Biochemist: The target is an F-box/LRR protein from Trifolieae, possibly a single domain of it: MASCSFTAKEAECKSTMVPNWLELLREITANILQRLDTIEIVKSACQVCPLWWDICKDPLLWRTIHIRIPCMSLIHFNYQDLTRICCYAVERSCGHLEDINIEYSVTDELLEFIAENGRNLRCMRIFGLQLSDKGFIEALRKLPQLEEVDIS

The starting design is a 91-residue minibinder: MSEEREERIEEEEAEVEVEDKSGDRMRLKISRRRYKRGGRPRFSYRFVLKDASRPRFLPLLAGAIQILRRSPDMSPEEVAEALKKLYEELQ

Structure prediction before any mutation:
């Protein structure tokens, strides 16, 4: 069971005998992070402190990815940045991705990446008028669990 | 003051079922949500697989996407009919 590669985190701060307060704090923090959108987690929350950073490495945080164009994005935001954030989140899911919602037009390349790294995906909502028929069919072959597609 | 939420819903749906040469059935539910935002009508399409096996999913979904790209204003019933005809011609 080593689908996610072993990382250095398991080798470091594991032998503490700290009381349940740290575990409770971790659970509360994870709950908060699950309520943030994906951009907020990637751009901000991971940098708050070591606890939040460690929680952001948990693949289960990334089972649902939602990328929306920020309402205030008239300032300095482009689709390449959104795509990098999406790819980062998909990689962090370590194959546990179940639901993805991308509120901008997805390219064949991004769809291929999602399909290669999100084999358990059940629901996909995208703005997909740039997709080629071939690219979409190839991606579907890699998504055996897909149950719902929402295309705007 | 009008309905400004995107959740004002008029939803139309249709279902296409086709049978391949081996007798296996493939089912796709097609839904269109129609709502108003800023006084303009807007649409979104949802495609839901119903008990479909993975190998049979692709033709229905690919066809639905092709039809949507050519005629994005089509109703779910029109898409379902077009998809059925296309699939039968490709048999």

Where do they meet?

Structural biologist: Binder strand 3 pairs with the target through backbone hydrogen bonds, from Y45, F47 and L49 to target I151, V149 and E147 respectively. Binder helix 1 lies against target D133, F136 and I151. Structures and outcomes alike are computed, so every verdict comes from prediction, not an assay.

Biochemist: Is swapping in S44I and R69I likely to harm binding?

Structural biologist: Yes, the pair is predicted to be harmful. Binder S44 only grazes the target, while R69 hydrogen-bonds to the backbone of target L131, which an isoleucine side chain cannot do. That may matter, but this candidate has no reliable pose to confirm it.

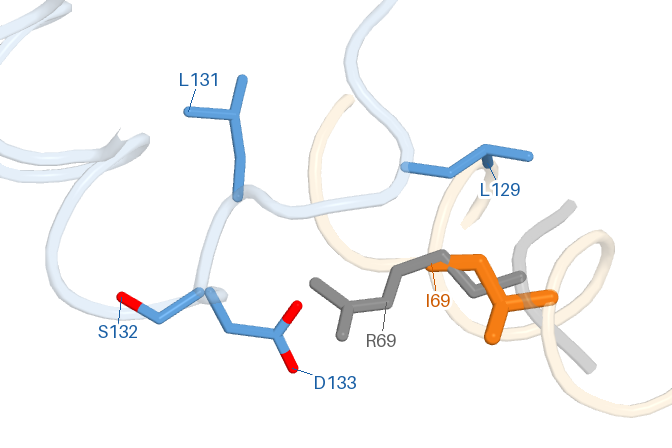
R69I, with the variant laid onto the earlier pose, shows the old side chain in gray, the new in orange, and target L129, L131, S132 and D133 in blue. Throughout, dashed lines are the polar contacts of just the one model drawn; the description keeps to bonds found in a majority of the models.

Biochemist: If the binder carried Q66Y and R69V, would binding get stronger?

Structural biologist: No, it is expected to weaken. Binder Q66 rests against target D133, and R69 bonds to target L131. The new contacts are uncertain, but less polar side chains may poorly suit an acidic residue and exposed backbone.

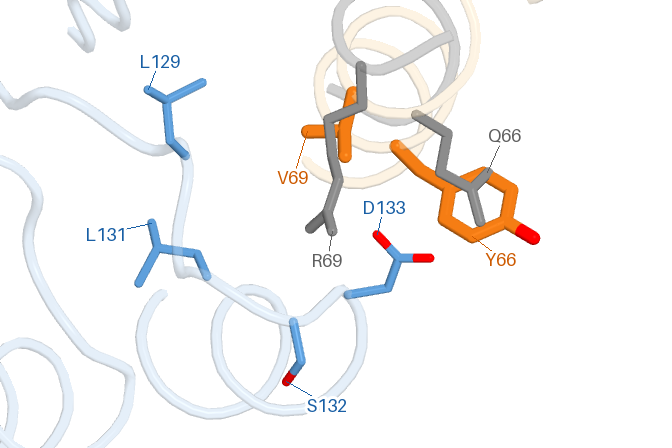
Q66Y and R69V beside target L129, L131, S132 and D133.

Biochemist: Is S44T alone predicted to improve on the starting design?

Structural biologist: No, it is a step backward. The serine brushes target D150, I151 and S152. Threonine keeps the hydroxyl and adds a methyl, and with no dependable placement for this candidate, the contacts don't explain the loss.

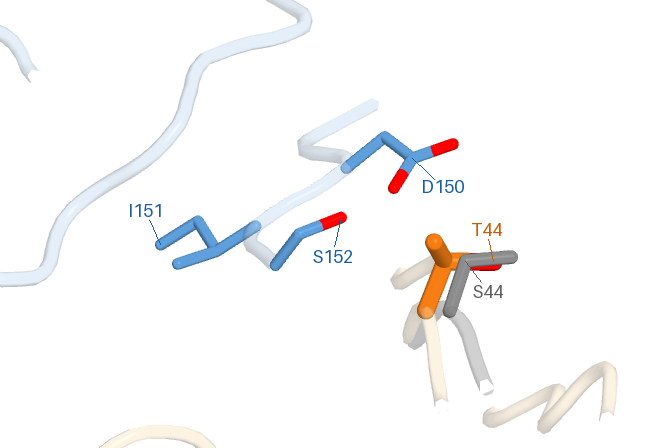
S44T with target D150, I151 and S152.

Biochemist: Does R46A with F57Y compromise binding?

Structural biologist: Yes, in the prediction it does. Binder R46 forms a salt bridge with target E148, whereas F57 has no lasting contact. Removing the charge is a plausible cause, though the swaps are not separated and the new pose is unresolved.

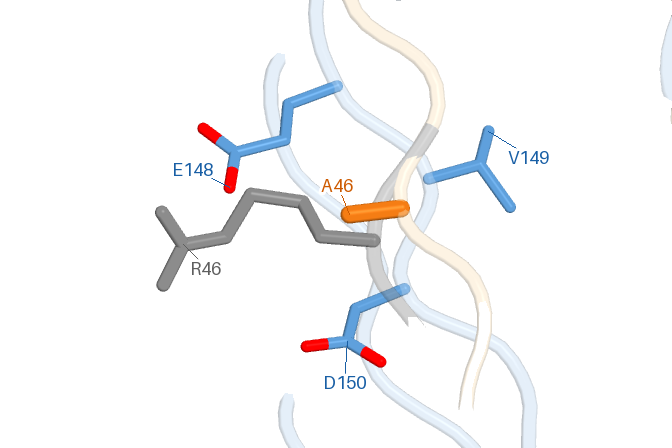
R46A opposite target E148, V149 and D150.

Biochemist: Is the candidate with S44E and R46Y worse than the start?

Structural biologist: Yes, its predicted binding is far worse. Tyrosine cannot replace the salt bridge to target E148, and glutamate would put a negative charge near target D150. Both may mismatch this acidic strand, an inference from the starting structure because the new one is unreliable.

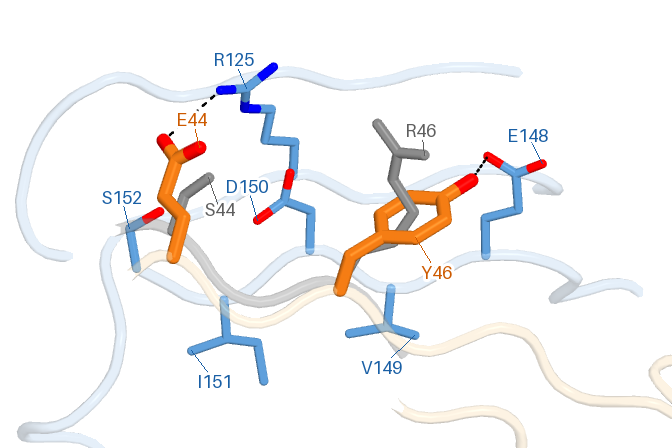
R46Y and S44E with target R125 and E148 through S152.

Biochemist: What's the outcome of R54Q with L61Q?

Structural biologist: A reduction in predicted binding. Binder R54, in a loop, skims target P144, and L61, on the helix, just reaches target V149. Polar glutamine may be unwelcome beside that hydrophobic residue, but its position cannot be trusted and neither swap is isolated.

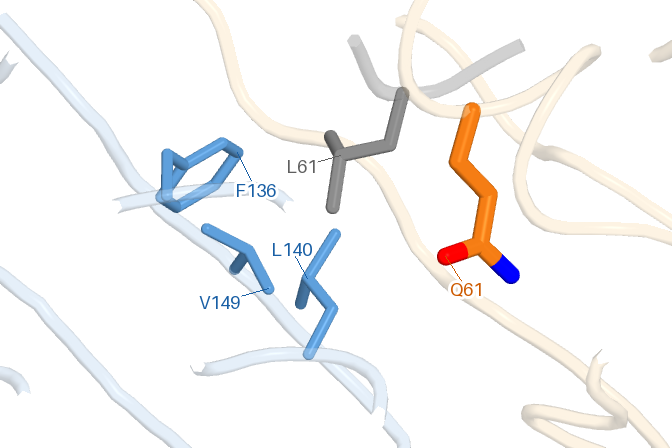
L61Q near target F136, L140 and V149.

Biochemist: Is R54F likely to be harmful?

Structural biologist: No, it is predicted to be neutral. The faint contact with target P144 disappears, as does a close approach between the positive charges of binder R46 and target R125. The arginine at 54 seems to contribute little here. The start remains the best design so far.

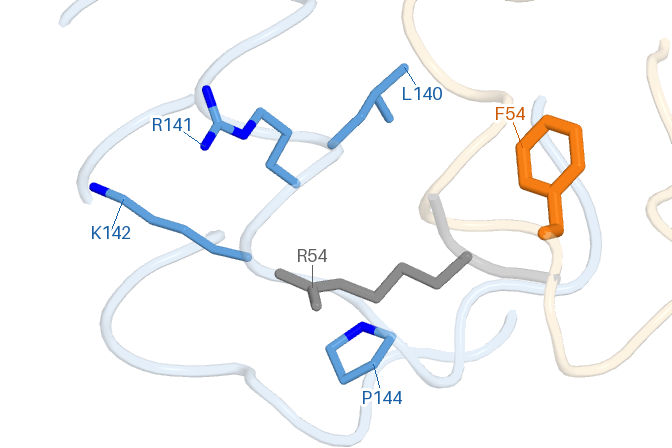
R54F with target L140, R141, K142 and P144.

Biochemist: Would R46V together with F47P strengthen binding?

Structural biologist: No, modelled binding weakens sharply, leaving no credible pose. Valine gives up the salt bridge to target E148. Binder F47 pairs with the backbone of target V149, and proline, lacking an amide hydrogen and fitting strands poorly, could disrupt that pairing.

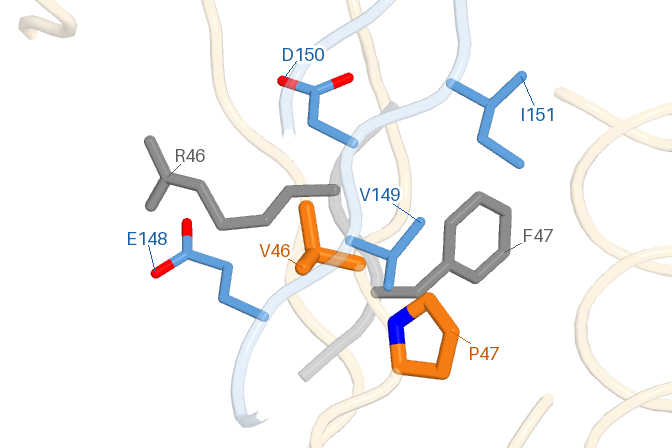
R46V and F47P alongside target E148 through I151.

Biochemist: Is F47Y with R54F predicted to be an improvement?

Structural biologist: No, a setback. Since R54F alone is neutral, suspicion falls on F47Y. Tyrosine could still make the backbone bond to target V149, so its extra hydroxyl may fit badly, although the complex is too uncertain to show how.

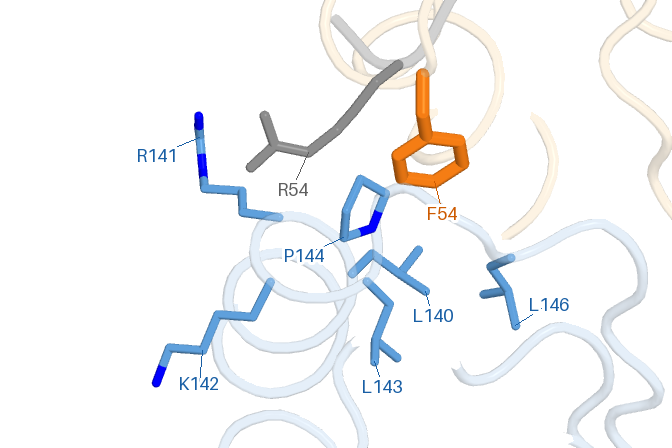
R54F with target L140 through P144 and L146.

Biochemist: Do F47H and R69G compromise binding?

Structural biologist: Yes, severely, according to the prediction. Histidine puts a smaller, more polar ring on the residue paired with target V149. Glycine removes the side chain that bonds to target L131 and may loosen the helix. Without a firm pose, either could be responsible.

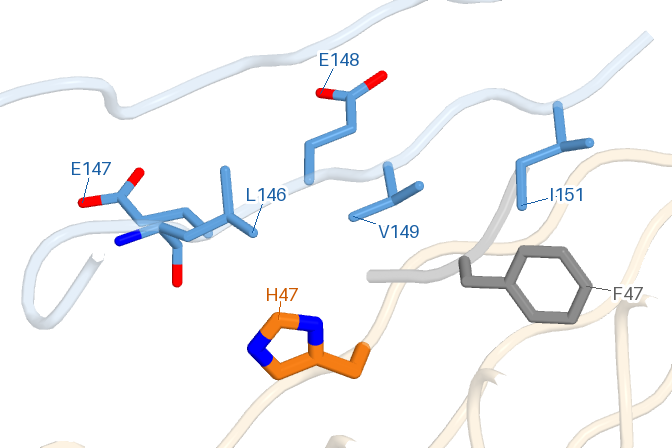
F47H, with the variant laid onto the earlier pose, near target L146 through V149 and I151.

Biochemist: Is the candidate carrying F47M and R69L worse at binding?

Structural biologist: Yes, it is predicted to be worse. Methionine trades the ring at the position paired with target V149 for a flexible chain, and leucine cannot donate arginine's hydrogen bond to target L131. The replacement contacts are unknown, and the starting design stands.

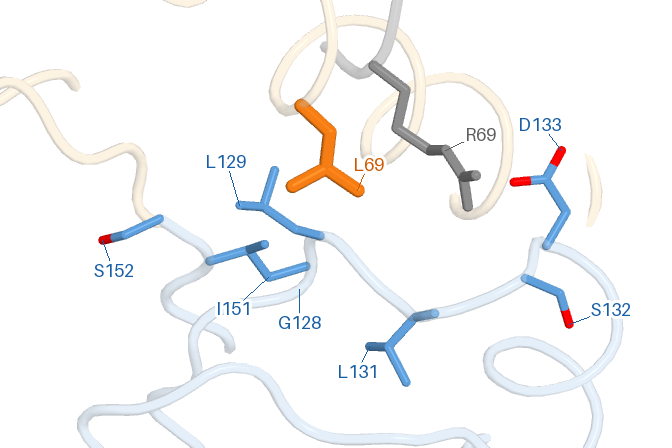
R69L among target G128, L129, L131, S132, D133, I151 and S152.

Biochemist: What happens to binding with L61M and I65F?

Structural biologist: A large predicted improvement. Where L61 hardly reaches target V149, M61 nestles against both V149 and L140. Binder F65 keeps isoleucine's contacts with target F136 and I151 and adds L129, L131 and D133. Binder L49 and L58 also gain packing against target E147 and R141 respectively. The longer chain and broader ring probably fill this largely hydrophobic surface more completely. They share the credit, and both are carried forward.

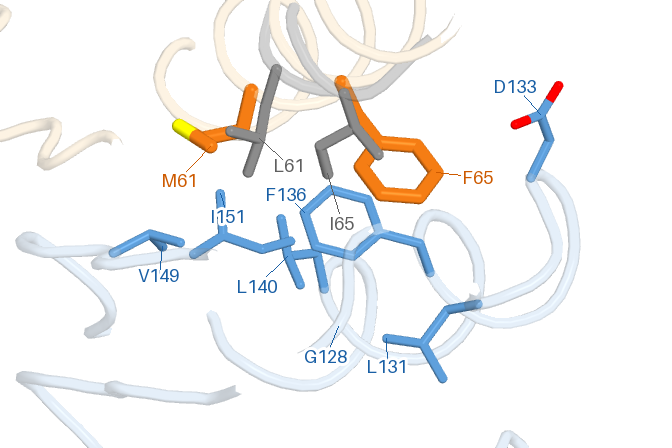
I65F and L61M with target G128, L131, D133, F136, L140, V149 and I151.

Biochemist: On that new background, are E4D and P59E likely to do harm?

Structural biologist: No, they are predicted to help, and both are kept. Neither position holds a target contact before or after, but binder Q66 gains a hydrogen bond to target D133. Replacing a helical proline might let the helix settle differently, though direct contacts don't explain the gain or say which swap matters.

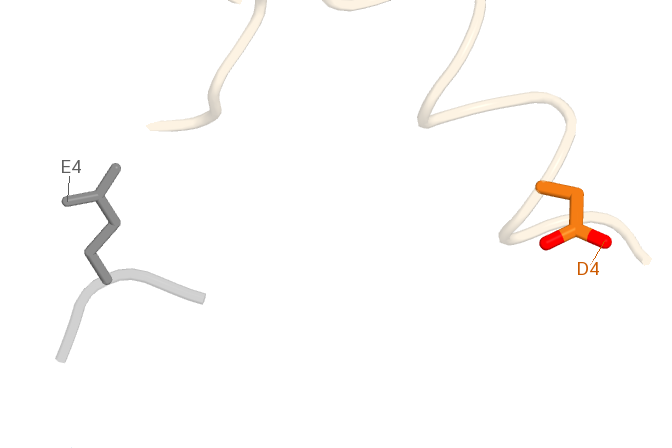
E4D, with the old binder laid onto the new pose and no target residue close enough to draw.

Biochemist: If the binder now carried F47L, would it bind more strongly?

Structural biologist: No, it is expected to bind far more weakly. The backbone hydrogen bond to target V149 is lost, and L47 only brushes target V149 and D150. Leucine has the same backbone groups, so I infer that the phenyl ring helps hold the strand where it can pair. F47 stays.

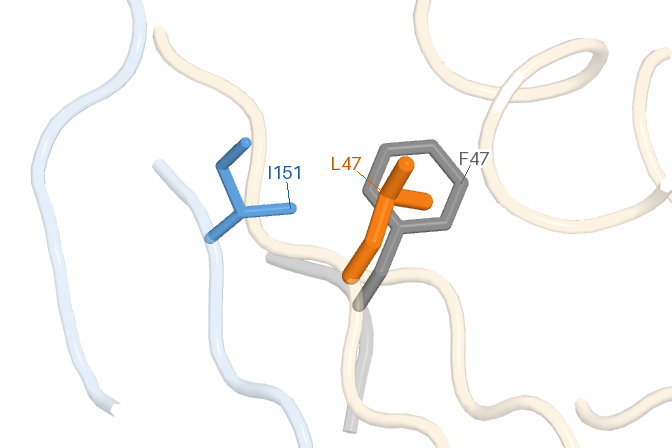
F47L near target I151, with the old binder laid onto the new pose.

Biochemist: Is R37V predicted to improve on the best design so far?

Structural biologist: No, they are roughly equal. Binder R37, on strand 2, touches target F127 lightly in this comparison, and valine makes no persistent contact. That touch appears dispensable, and the swap is not adopted.

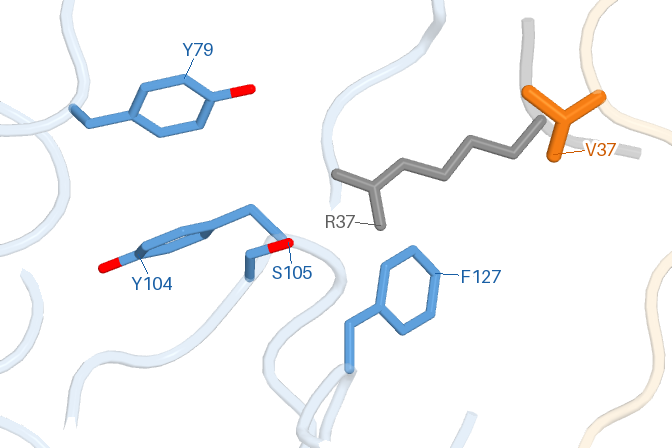
R37V with target Y79, Y104, S105 and F127.

Biochemist: Does Y45H compromise binding?

Structural biologist: No, it is a predicted improvement and is carried forward. Tyrosine and histidine both make the backbone hydrogen bond to target I151. A smaller polar ring is evidently accommodated, but the unchanged contact doesn't account for the advantage.

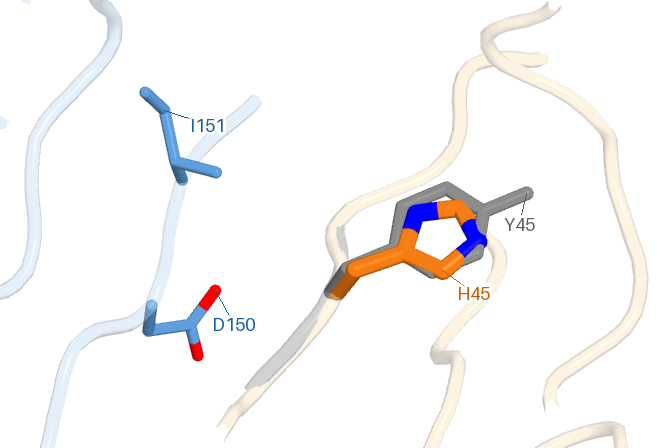
Y45H beside target D150 and I151.

Biochemist: Is the candidate with E13V and R69K worse than the best design so far?

Structural biologist: No, their predicted binding is comparable. Binder position 13 has no stable contact either way. By now R69 bonds to the backbones of target L129 and L131 and forms a salt bridge with D133. Lysine keeps the bridge and the L131 bond while resting against L129. Elsewhere, binder Y35 gains a hydrogen bond to target S152, and binder R54 loses one to target L143. A positively charged donor seems sufficient at 69, but neither swap is kept.

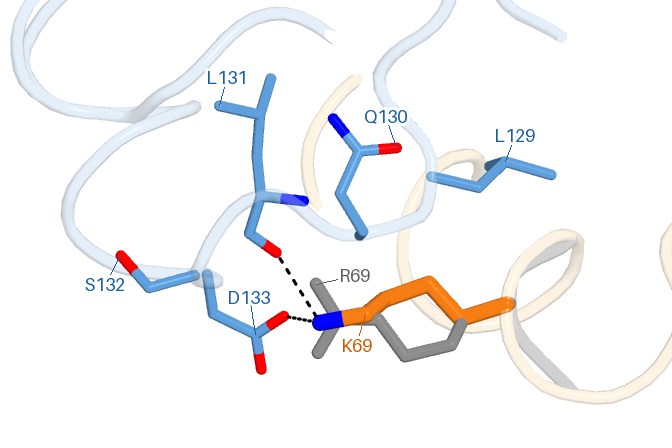
R69K with target L129 through D133.

Biochemist: What's the binding outcome of V48H with M61Y?

Structural biologist: A large predicted reduction. Binder V48 sits against target E148, whereas histidine only skims E147 and E148. M61 contacts target F136, L140 and V149, but tyrosine retains just L140. The pose shifts, costing binder R54 its bond to target L146, and binder F65 and R69 their contacts with target L129. Tyrosine may be too bulky and rigid for this spot, though V48H could also contribute.

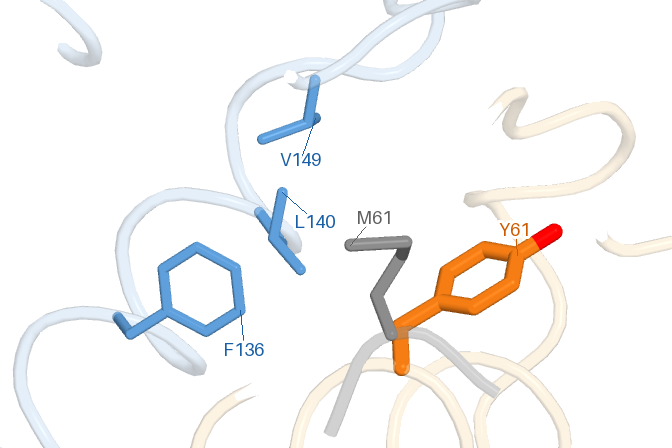
M61Y with target F136, L140 and V149.

Biochemist: Which design comes out best overall?

Structural biologist: The one carrying E4D, Y45H, P59E, L61M and I65F, which has a confidently modelled interface and is predicted to bind far better than the start: MSEDREERIEEEEAEVEVEDKSGDRMRLKISRRRYKRGGRPRFSHRFVLKDASRPRFLELMAGAFQILRRSPDMSPEEVAEALKKLYEELQ

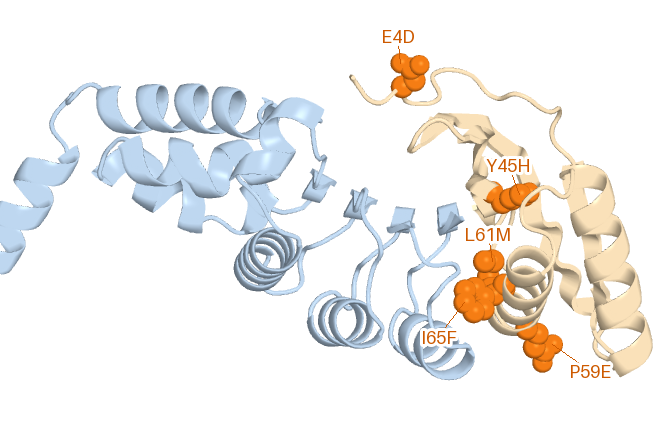
The whole final complex, with the target pale blue, the binder pale orange and side chains that differ from the start as orange spheres.

Biochemist: So what does this target want from a binder?

Structural biologist: The predictions favor a strand paired with target E147 through I151, using the backbone at binder positions 45, 47 and 49. Histidine does better than tyrosine at 45, and phenylalanine is preferred at 47. Serine at 44 and arginine at 46 complement the acidic target D150 and E148, with binder V48 packed alongside.

On the helix, they favor flexible methionine at 61 together with aromatic phenylalanine at 65, covering target F136, L140, V149 and I151. Arginine or lysine at 69 suits target D133 and the nearby backbone. Binder R54 ends up bonding to the backbone of target L143, P144 and L146, although it is replaceable in the starting design.

The clearest swaps to avoid are F47L and S44T, each unfavorable alone. The predictions also lean against proline in the pairing strand, glutamine or tyrosine at 61, and losing the positive charge at 46 or 69, though that evidence comes entirely from paired swaps.